# Fitting a helical minibinder to a hydrogenase maturation protease

How does a small protein cover an oily surface that has charges scattered around it? That is the problem at this site on a bacterial hydrogenase maturation protease. Its helices and a neighboring loop expose aromatic and aliphatic side chains alongside acidic and basic ones, so a binder has to match the shape of the nonpolar groups without burying polar atoms that lack a partner.

Target sequence: MKILLVGFGNPYRRDDGLGIKLLDLIEHNVEKIKVQELTFDMAEIFKDYDMVIFIDASLEGNEIVFRRVKEEITFSPLTHHTPCEELLSWTRVLYGKTPEFYLLSIRGYDFDFGEELSEKAKENLKKAEEFLKSFLENHI

Starting minibinder, 64 residues: GEKEKRIEKYINDILLLLKQIGYLIKRIKESDDKGLNKDKIDAIEEAIEIAKENIEGIIDEIEN

In silico complex, binder last:
């Protein structure tokens, strides 16, 4: 199974860097991409994988949320920041491929300018690291 | 100002839509899957309509 990890967010906005920083903690031999935002043309990358795990920060909700991504009911062009659901649709429309997409969201608390995670975000990062390592061990 | 930022957003959205149309056309030329090409043509038509709306938004900002 060919797996890609995609951490996205702004590492200069404190907890918005959670998805980026999680990739640094994963020691498994899996391919990794760090980006500030998702764009539709990344579908050209994703068409070659069996599974893509997107990792970001969330502003609210549970400390860790892991979910399967499904296509949008209504596919619509036009976003500079493409949601994972639309990106799955772009991968199907452009390349006829529907890899398994997952989204791992890690709750953040401080999004001011800066590189340091808040203490609560660091706790959630550790939980996300443990979850993702276990998930990868069951799918590699 | 804020007006110039709104116009800039409309322009950047139009540029993105044109890029998306280019990718869709390229894949239509390279593919013989009629079903998937219908989806691409539908996406192109929607992208054109959204681009028209953004152009109208620019015109409204200039006129106001």
């Amino acid at each position: 199974m060919k797996i890609l990890l995609v951490g996205f967010g702004n590492p200069y906005r404190r907890d918005d860097g959670l998805g980026i920083k999680l990739l640094d903690l994963i020691e498994h031999n899996v391919e990794k991409i760090k980006v500030q935002e998702l764009t539709f043309d990344m579908a050209e990358i994703f068409k070659d994988y069996d599974m893509v795990i997107f990792i970001d920060a969330s502003l609210e909700g549970n400390e860790i949320v892991f979910r399967r991504v499904k296509e949008e009911i209504t596919f619509s062009p036009l976003t500079h920041h493409t949601p994972c659901e639309e990106l799955l649709s772009w991968t199907r429309v452009l390349y006829g491929k529907t890899p398994e997409f997952y989204l791992l969201s890690i709750r953040g608390y401080d999004f001011d300018f800066g590189e340091e995670l808040s203490e609560k975000a660091k706790e959630n990062l550790k939980k996300a690291e443990e979850f993702l390592k276990s998930f990868l061990e069951n799918h590699i | 100002g804020e007006k110039e930022k709104r116009i800039e957003k409309y322009i950047n959205d139009i540029l993105l839509l044109l890029k998306q149309i280019g990718y869709l056309i390229k894949r239509i030329k390279e593919s013989d899957d009629k079903g998937l090409n219908k989806d691409k043509i539908d996406a192109i038509e929607e992208a054109i309509e959204i681009a028209k709306e953004n152009i109208e938004g620019i015109i409204d900002e200039i006129e106001n």

Every structure here is a model, and every outcome is a computed prediction of binding rather than a measurement. Each step makes one edit to the binder and compares the variant with the baseline, the best design up to that point.

## Step 1: R27A

On the binder's first helix, R27 lies against target L94 and Y95 and hydrogen bonds to the L94 backbone. What happens when it shrinks to alanine?

Result: The variant scores above the starting design and becomes the baseline. A27 still touches target L94 but gives up the hydrogen bond and Y95. Lost contacts do not explain a gain, though a long side chain may cost more to accommodate here than it returns.

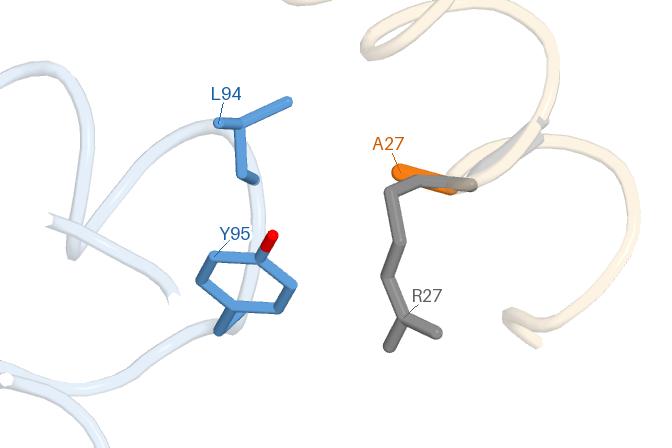
R27A with the old side chain in gray, the new one in orange, and target L94 and Y95 in blue. These views use one predicted model apiece and draw its polar contacts as dashes; the description keeps to bonds found in a majority of the models.

## Step 2: Q20Y

Binder Q20, also on the first helix, rests against the rings of target F40 and W90. How does tyrosine fare between these aromatic neighbors?

Result: It scores below the baseline, and Q20 stays. Y20 touches both rings and adds target L94, but the binder sits in a different pose. The larger side chain may fit only by shifting the rest of the interface.

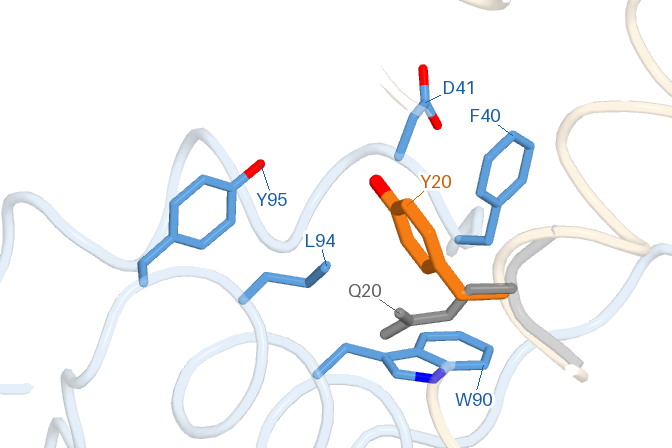
Q20Y near target F40, W90 and L94, with the old binder laid onto the new pose.

## Step 3: L36R

L36, on the binder's second helix, only grazes target R92, V93 and G96. What does arginine do in this spot?

Result: The design scores far below the baseline, so the edit is dropped. No reliable arrangement of the complex emerges, which leaves the new contacts unknown. Repulsion from target R92 is one possible cause, and the greater size of arginine is another.

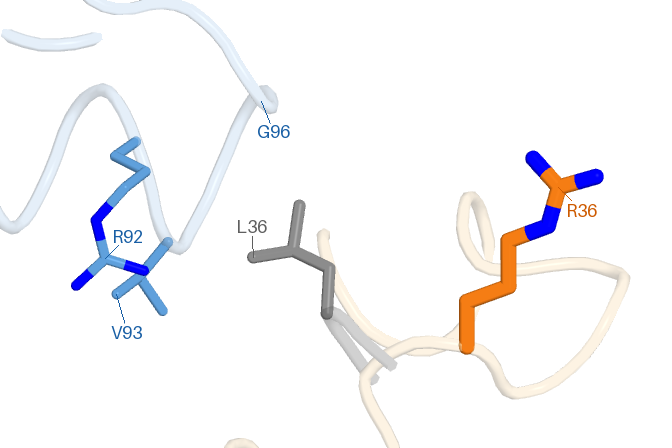
L36R laid onto the earlier design's pose, beside target R92, V93 and G96.

## Step 4: Q20A

Alanine removes the amide and most of the length with which binder Q20 reaches target F40 and W90. How does that compare?

Result: Q20A scores far below the baseline and is set aside. The binder cannot be placed with confidence. A methyl group plausibly leaves a gap beside the target's rings, and it offers no polar atoms.

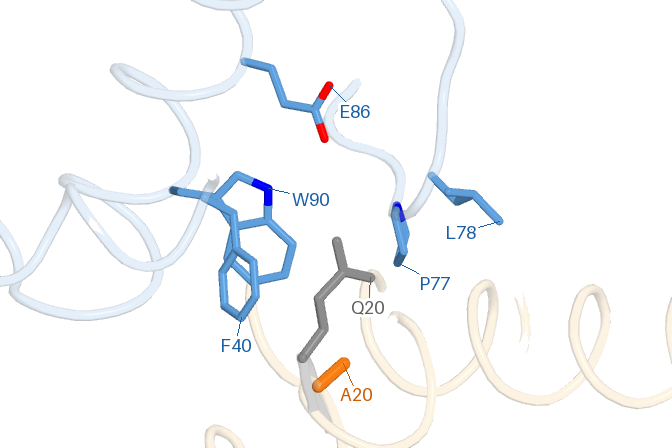
Q20A overlaid on the earlier pose, with target F40, P77, L78 and W90.

## Step 5: L17Y

On the first helix, binder L17 meets L78 of the target loop, leucine against leucine. What follows when it becomes tyrosine?

Result: This variant scores far below the baseline, with no dependable pose, and L17 is retained. A rigid ring with a hydroxyl tip probably matches the loop less well than a compact, wholly nonpolar side chain.

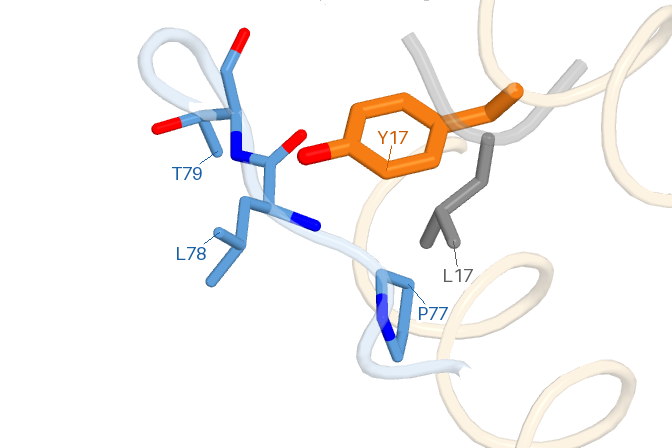
L17Y beside target P77, L78 and T79.

## Step 6: Q20M

Methionine is about as long as glutamine but lacks its amide. What if it replaces binder Q20 against target F40 and W90?

Result: It scores far below the baseline and is not kept. The model leaves the binder's position uncertain. Similar reach appears insufficient, which suggests that the polar end of glutamine matters even among aromatic neighbors.

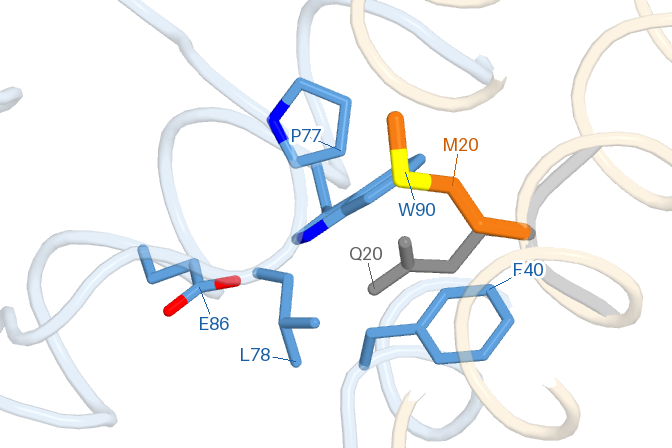
Q20M placed on the earlier pose, among target F40, P77, L78 and W90.

## Step 7: L17D

Binder L17 presents a hydrocarbon surface to target L78. How does a short, negatively charged aspartate compare?

Result: Leucine stays, since L17D scores far below the baseline and yields no trustworthy complex. Drawing a carboxylate out of water to face a leucine is likely costly. Together with L17Y, this points to a need for both nonpolar character and a suitable shape.

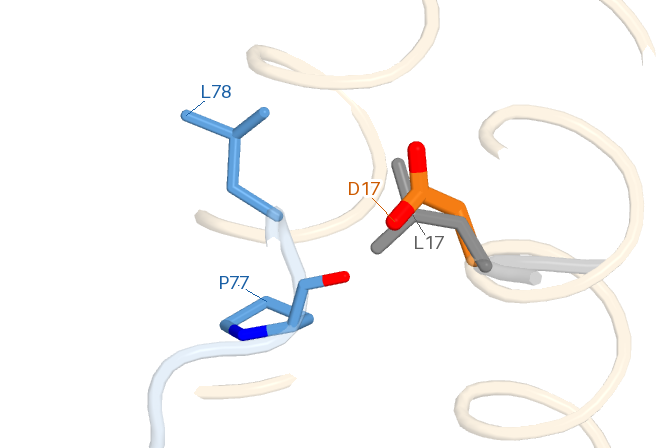
L17D next to target P77 and L78.

## Step 8: A47L

A47, on the binder's second helix, sits against target P77. What comes of enlarging it to leucine?

Result: The two designs score about level, so the baseline keeps A47. L47 touches target F75 instead of P77, and binder E46 also loses its contact with P77. The edit seems to trade one patch of the loop for another of similar value.

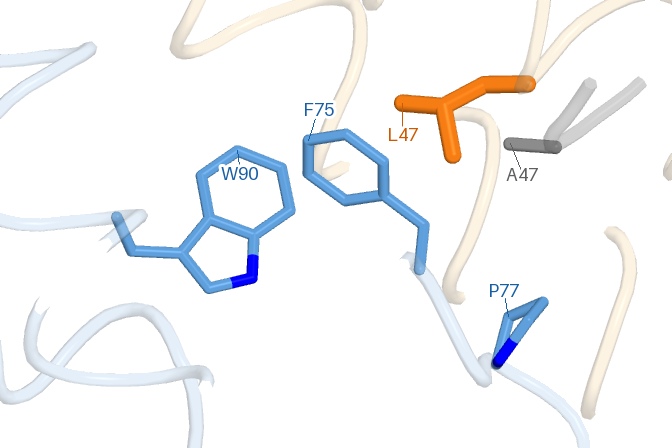
A47L with target F75, P77 and W90.

## Step 9: D13F

The acidic D13 on the binder's first helix touches target L78. How does phenylalanine do beside that leucine?

Result: D13F scores far below the baseline and is discarded. Without a credible pose, its contacts cannot be read. One nonpolar neighbor does not make a hydrophobic pocket, and this position may need something smaller or more polar.

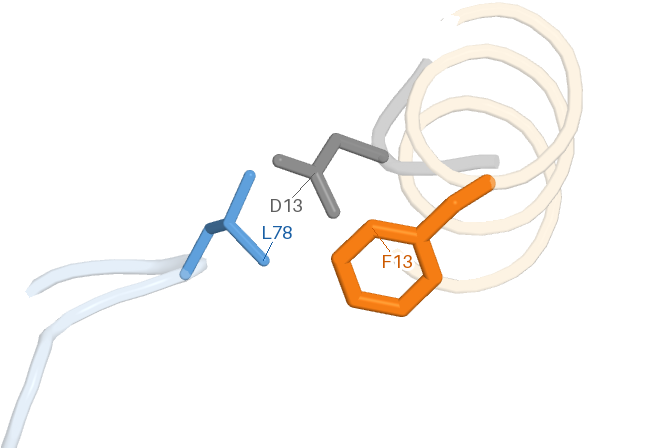
D13F superimposed on the earlier pose, next to target L78.

## Step 10: Y23T

Binder Y23 extends from the first helix to lie against target F40 and D41. What if threonine, a much smaller residue that also bears a hydroxyl, takes its place?

Result: The variant scores far below the baseline, and Y23 remains. No convincing bound arrangement is predicted. Threonine probably cannot cover the surface that the ring does, and its branching near the backbone is less suited to a helix.

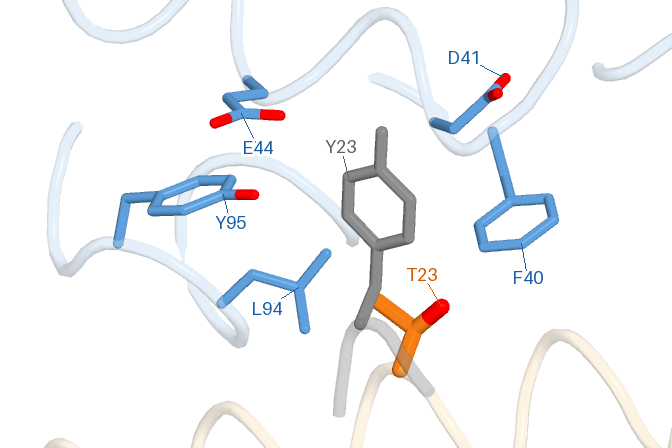
Y23T near target F40, D41, E44, L94 and Y95.

## Step 11: L36F

Binder L36 makes only glancing contact with target R92, V93 and G96. What is the effect of phenylalanine, which adds bulk without charge?

Result: Like L36R, it scores far below the baseline, lacks a reliable pose and is dropped. Charge cannot account for both outcomes. Limited room, or a role for leucine in the binder's own fold, would fit both, but the sparse contacts do not settle the matter.

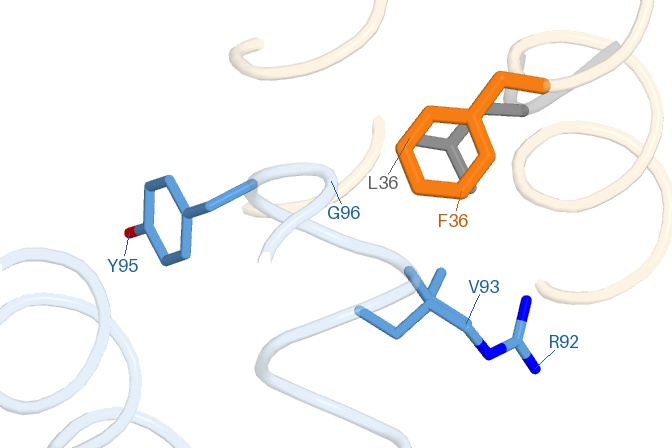
L36F beside target R92, V93, Y95 and G96.

## Step 12: Y23K

The target neighbors of binder Y23 are the aromatic F40 and the acidic D41. How does a positively charged lysine fare there?

Result: Y23K scores far below the baseline and is not carried forward. Its placement on the target is unresolved. Any attraction to target D41 apparently fails to make up for the loss of a broad, flat ring.

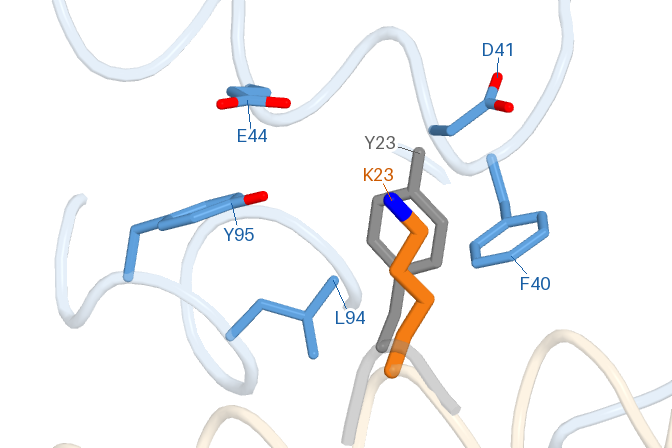
Y23K with target residues including F40, D41 and E44.

## Step 13: Y23M

Methionine offers a flexible, nonpolar chain. What happens when it stands in for binder Y23 against target F40 and D41?

Result: This design also scores far below the baseline, with no well-defined pose, so tyrosine stays. Three chemically different replacements now suggest that something particular to tyrosine, perhaps its ring shape, matters more than hydrophobicity alone.

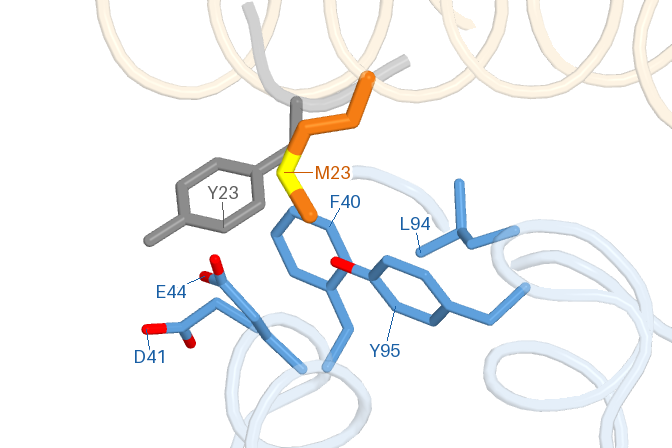
Y23M among target F40, D41, E44, L94 and Y95.

## Step 14: Q20I

Isoleucine is branched and nonpolar. What does it do in place of binder Q20, against target F40 and W90?

Result: It scores far below the baseline and is rejected, the model finding no secure position for the binder. Glutamine outranks alanine, methionine, isoleucine and tyrosine, consistent with a site that favors a slender side chain ending in an amide.

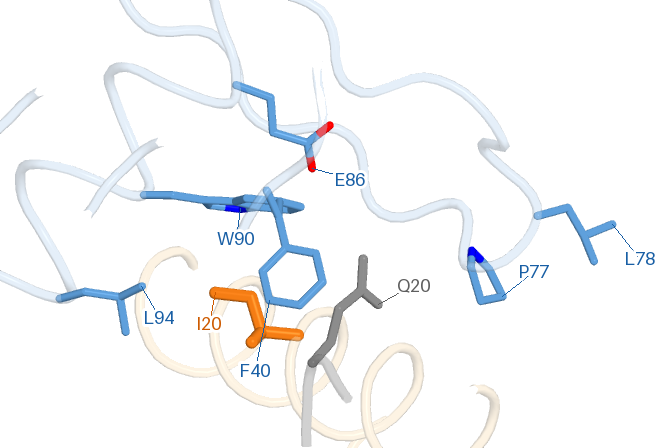
Q20I laid onto the earlier pose, near target F40, P77, L78, W90 and L94.

## Step 15: K40R

In the baseline, K40 on the binder's second helix leans on target V93 and L94, at the end of a target helix. What changes with arginine, which carries the same charge?

Result: K40R scores far above the baseline and is carried forward together with R27A. R40 rests on target V93 and hydrogen bonds to the backbone of both V93 and L94, while binder L36 settles against target R92. The carboxyl end of a helix exposes carbonyl oxygens, and the forked guanidinium of arginine probably engages two of them better than the single amino group of lysine can.

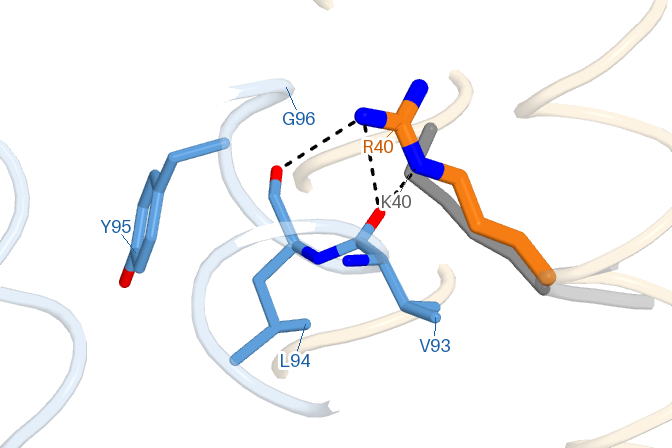
K40R beside target V93, L94, Y95 and G96.

## Step 16: K19R

On the first helix, binder K19 touches target F40 and forms a salt bridge with target D41. What does the same lysine-to-arginine edit do here?

Result: It scores roughly even with the new baseline, and K19 stays. R19 keeps the salt bridge and lies against D41 instead of F40, while binder A43 loses touch with target F75. Either positive group seems able to serve this acidic partner.

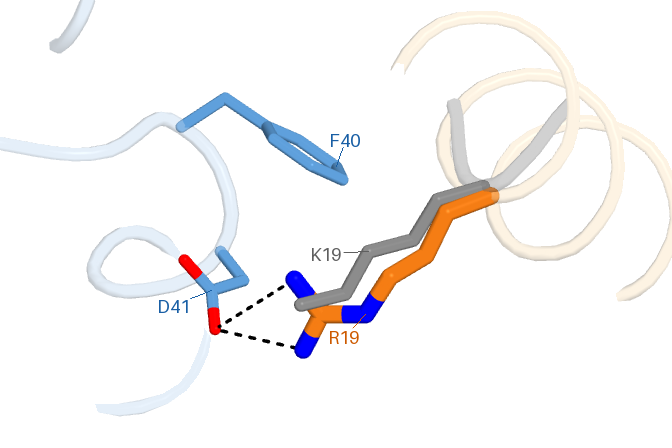
K19R with target F40 and D41.

## Step 17: D13N

In the current baseline, binder D13 touches target L78 and H80 and hydrogen bonds to H80. What if asparagine keeps the shape but removes the charge?

Result: The variant scores on a par with the baseline, which retains D13. N13 touches target L78 but no longer engages H80. Neither the charge nor that hydrogen bond appears essential, so the drop with D13F more likely reflects bulk or lost polarity.

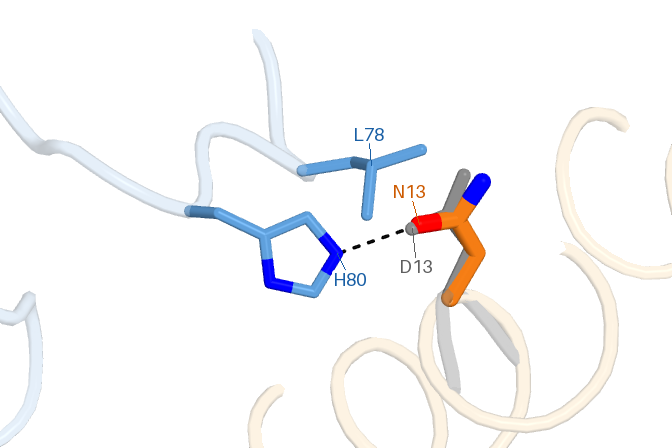
D13N next to target L78 and H80.

## Step 18: A27Y

Binder A27 touches target L94. How does the design respond to a tyrosine at this position?

Result: A27Y scores far below the baseline, and alanine is kept. Y27 lies against target Y95 instead of L94. Elsewhere, binder L36 moves from target R92 to V93, and binder I50 picks up target P77. These shifts suggest that the ring disturbs the fit, in keeping with alanine also outranking the long arginine here.

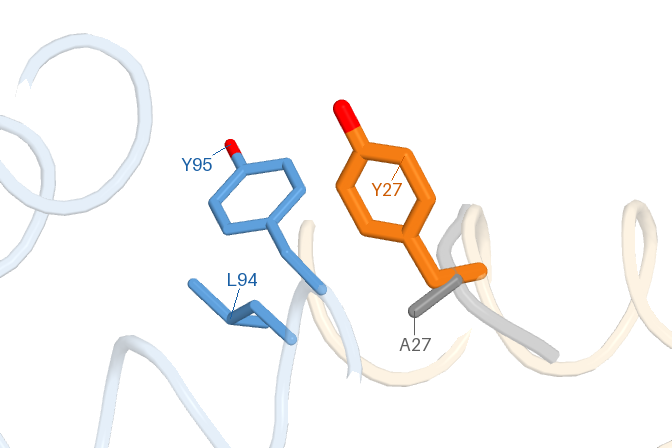
A27Y beside target L94 and Y95.

## The best design: R27A/K40R

The best design of the series is R27A/K40R. It scores far above the start, and its interface is predicted with confidence.

Final sequence: GEKEKRIEKYINDILLLLKQIGYLIKAIKESDDKGLNKDRIDAIEEAIEIAKENIEGIIDEIEN

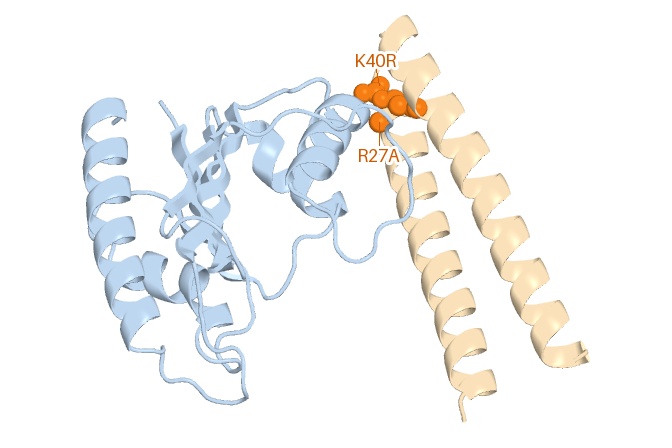
The whole R27A/K40R complex, with the target in pale blue, the binder in pale orange and the edited side chains as orange spheres.

## What does this target want from a binder?

The predictions favor a first helix that covers target F40, P77, L78, W90 and L94 with binder L16, L17, Y23 and L24. Leucine at 17 and tyrosine at 23 far outrank every replacement tried. Amid these residues the favored side chain at 20 is glutamine, which in the final model touches target F40, P77 and W90 and hydrogen bonds to the backbone of target L78.

Around that core, the models favor arginine at binder position 40 to reach the backbone of target V93 and L94, either lysine or arginine at 19 for target D41, and a small polar residue at 13. Binder position 47 accepts alanine or leucine against the target loop. Binder D39 pairs with target R92 and binder E46 hydrogen bonds to target S76, although these, like L16 and L24, are untested by any edit.

The predictions argue against bulky side chains at binder position 27, phenylalanine at 13, and arginine or phenylalanine at 36. They also disfavor making position 20 nonpolar simply because its neighbors are.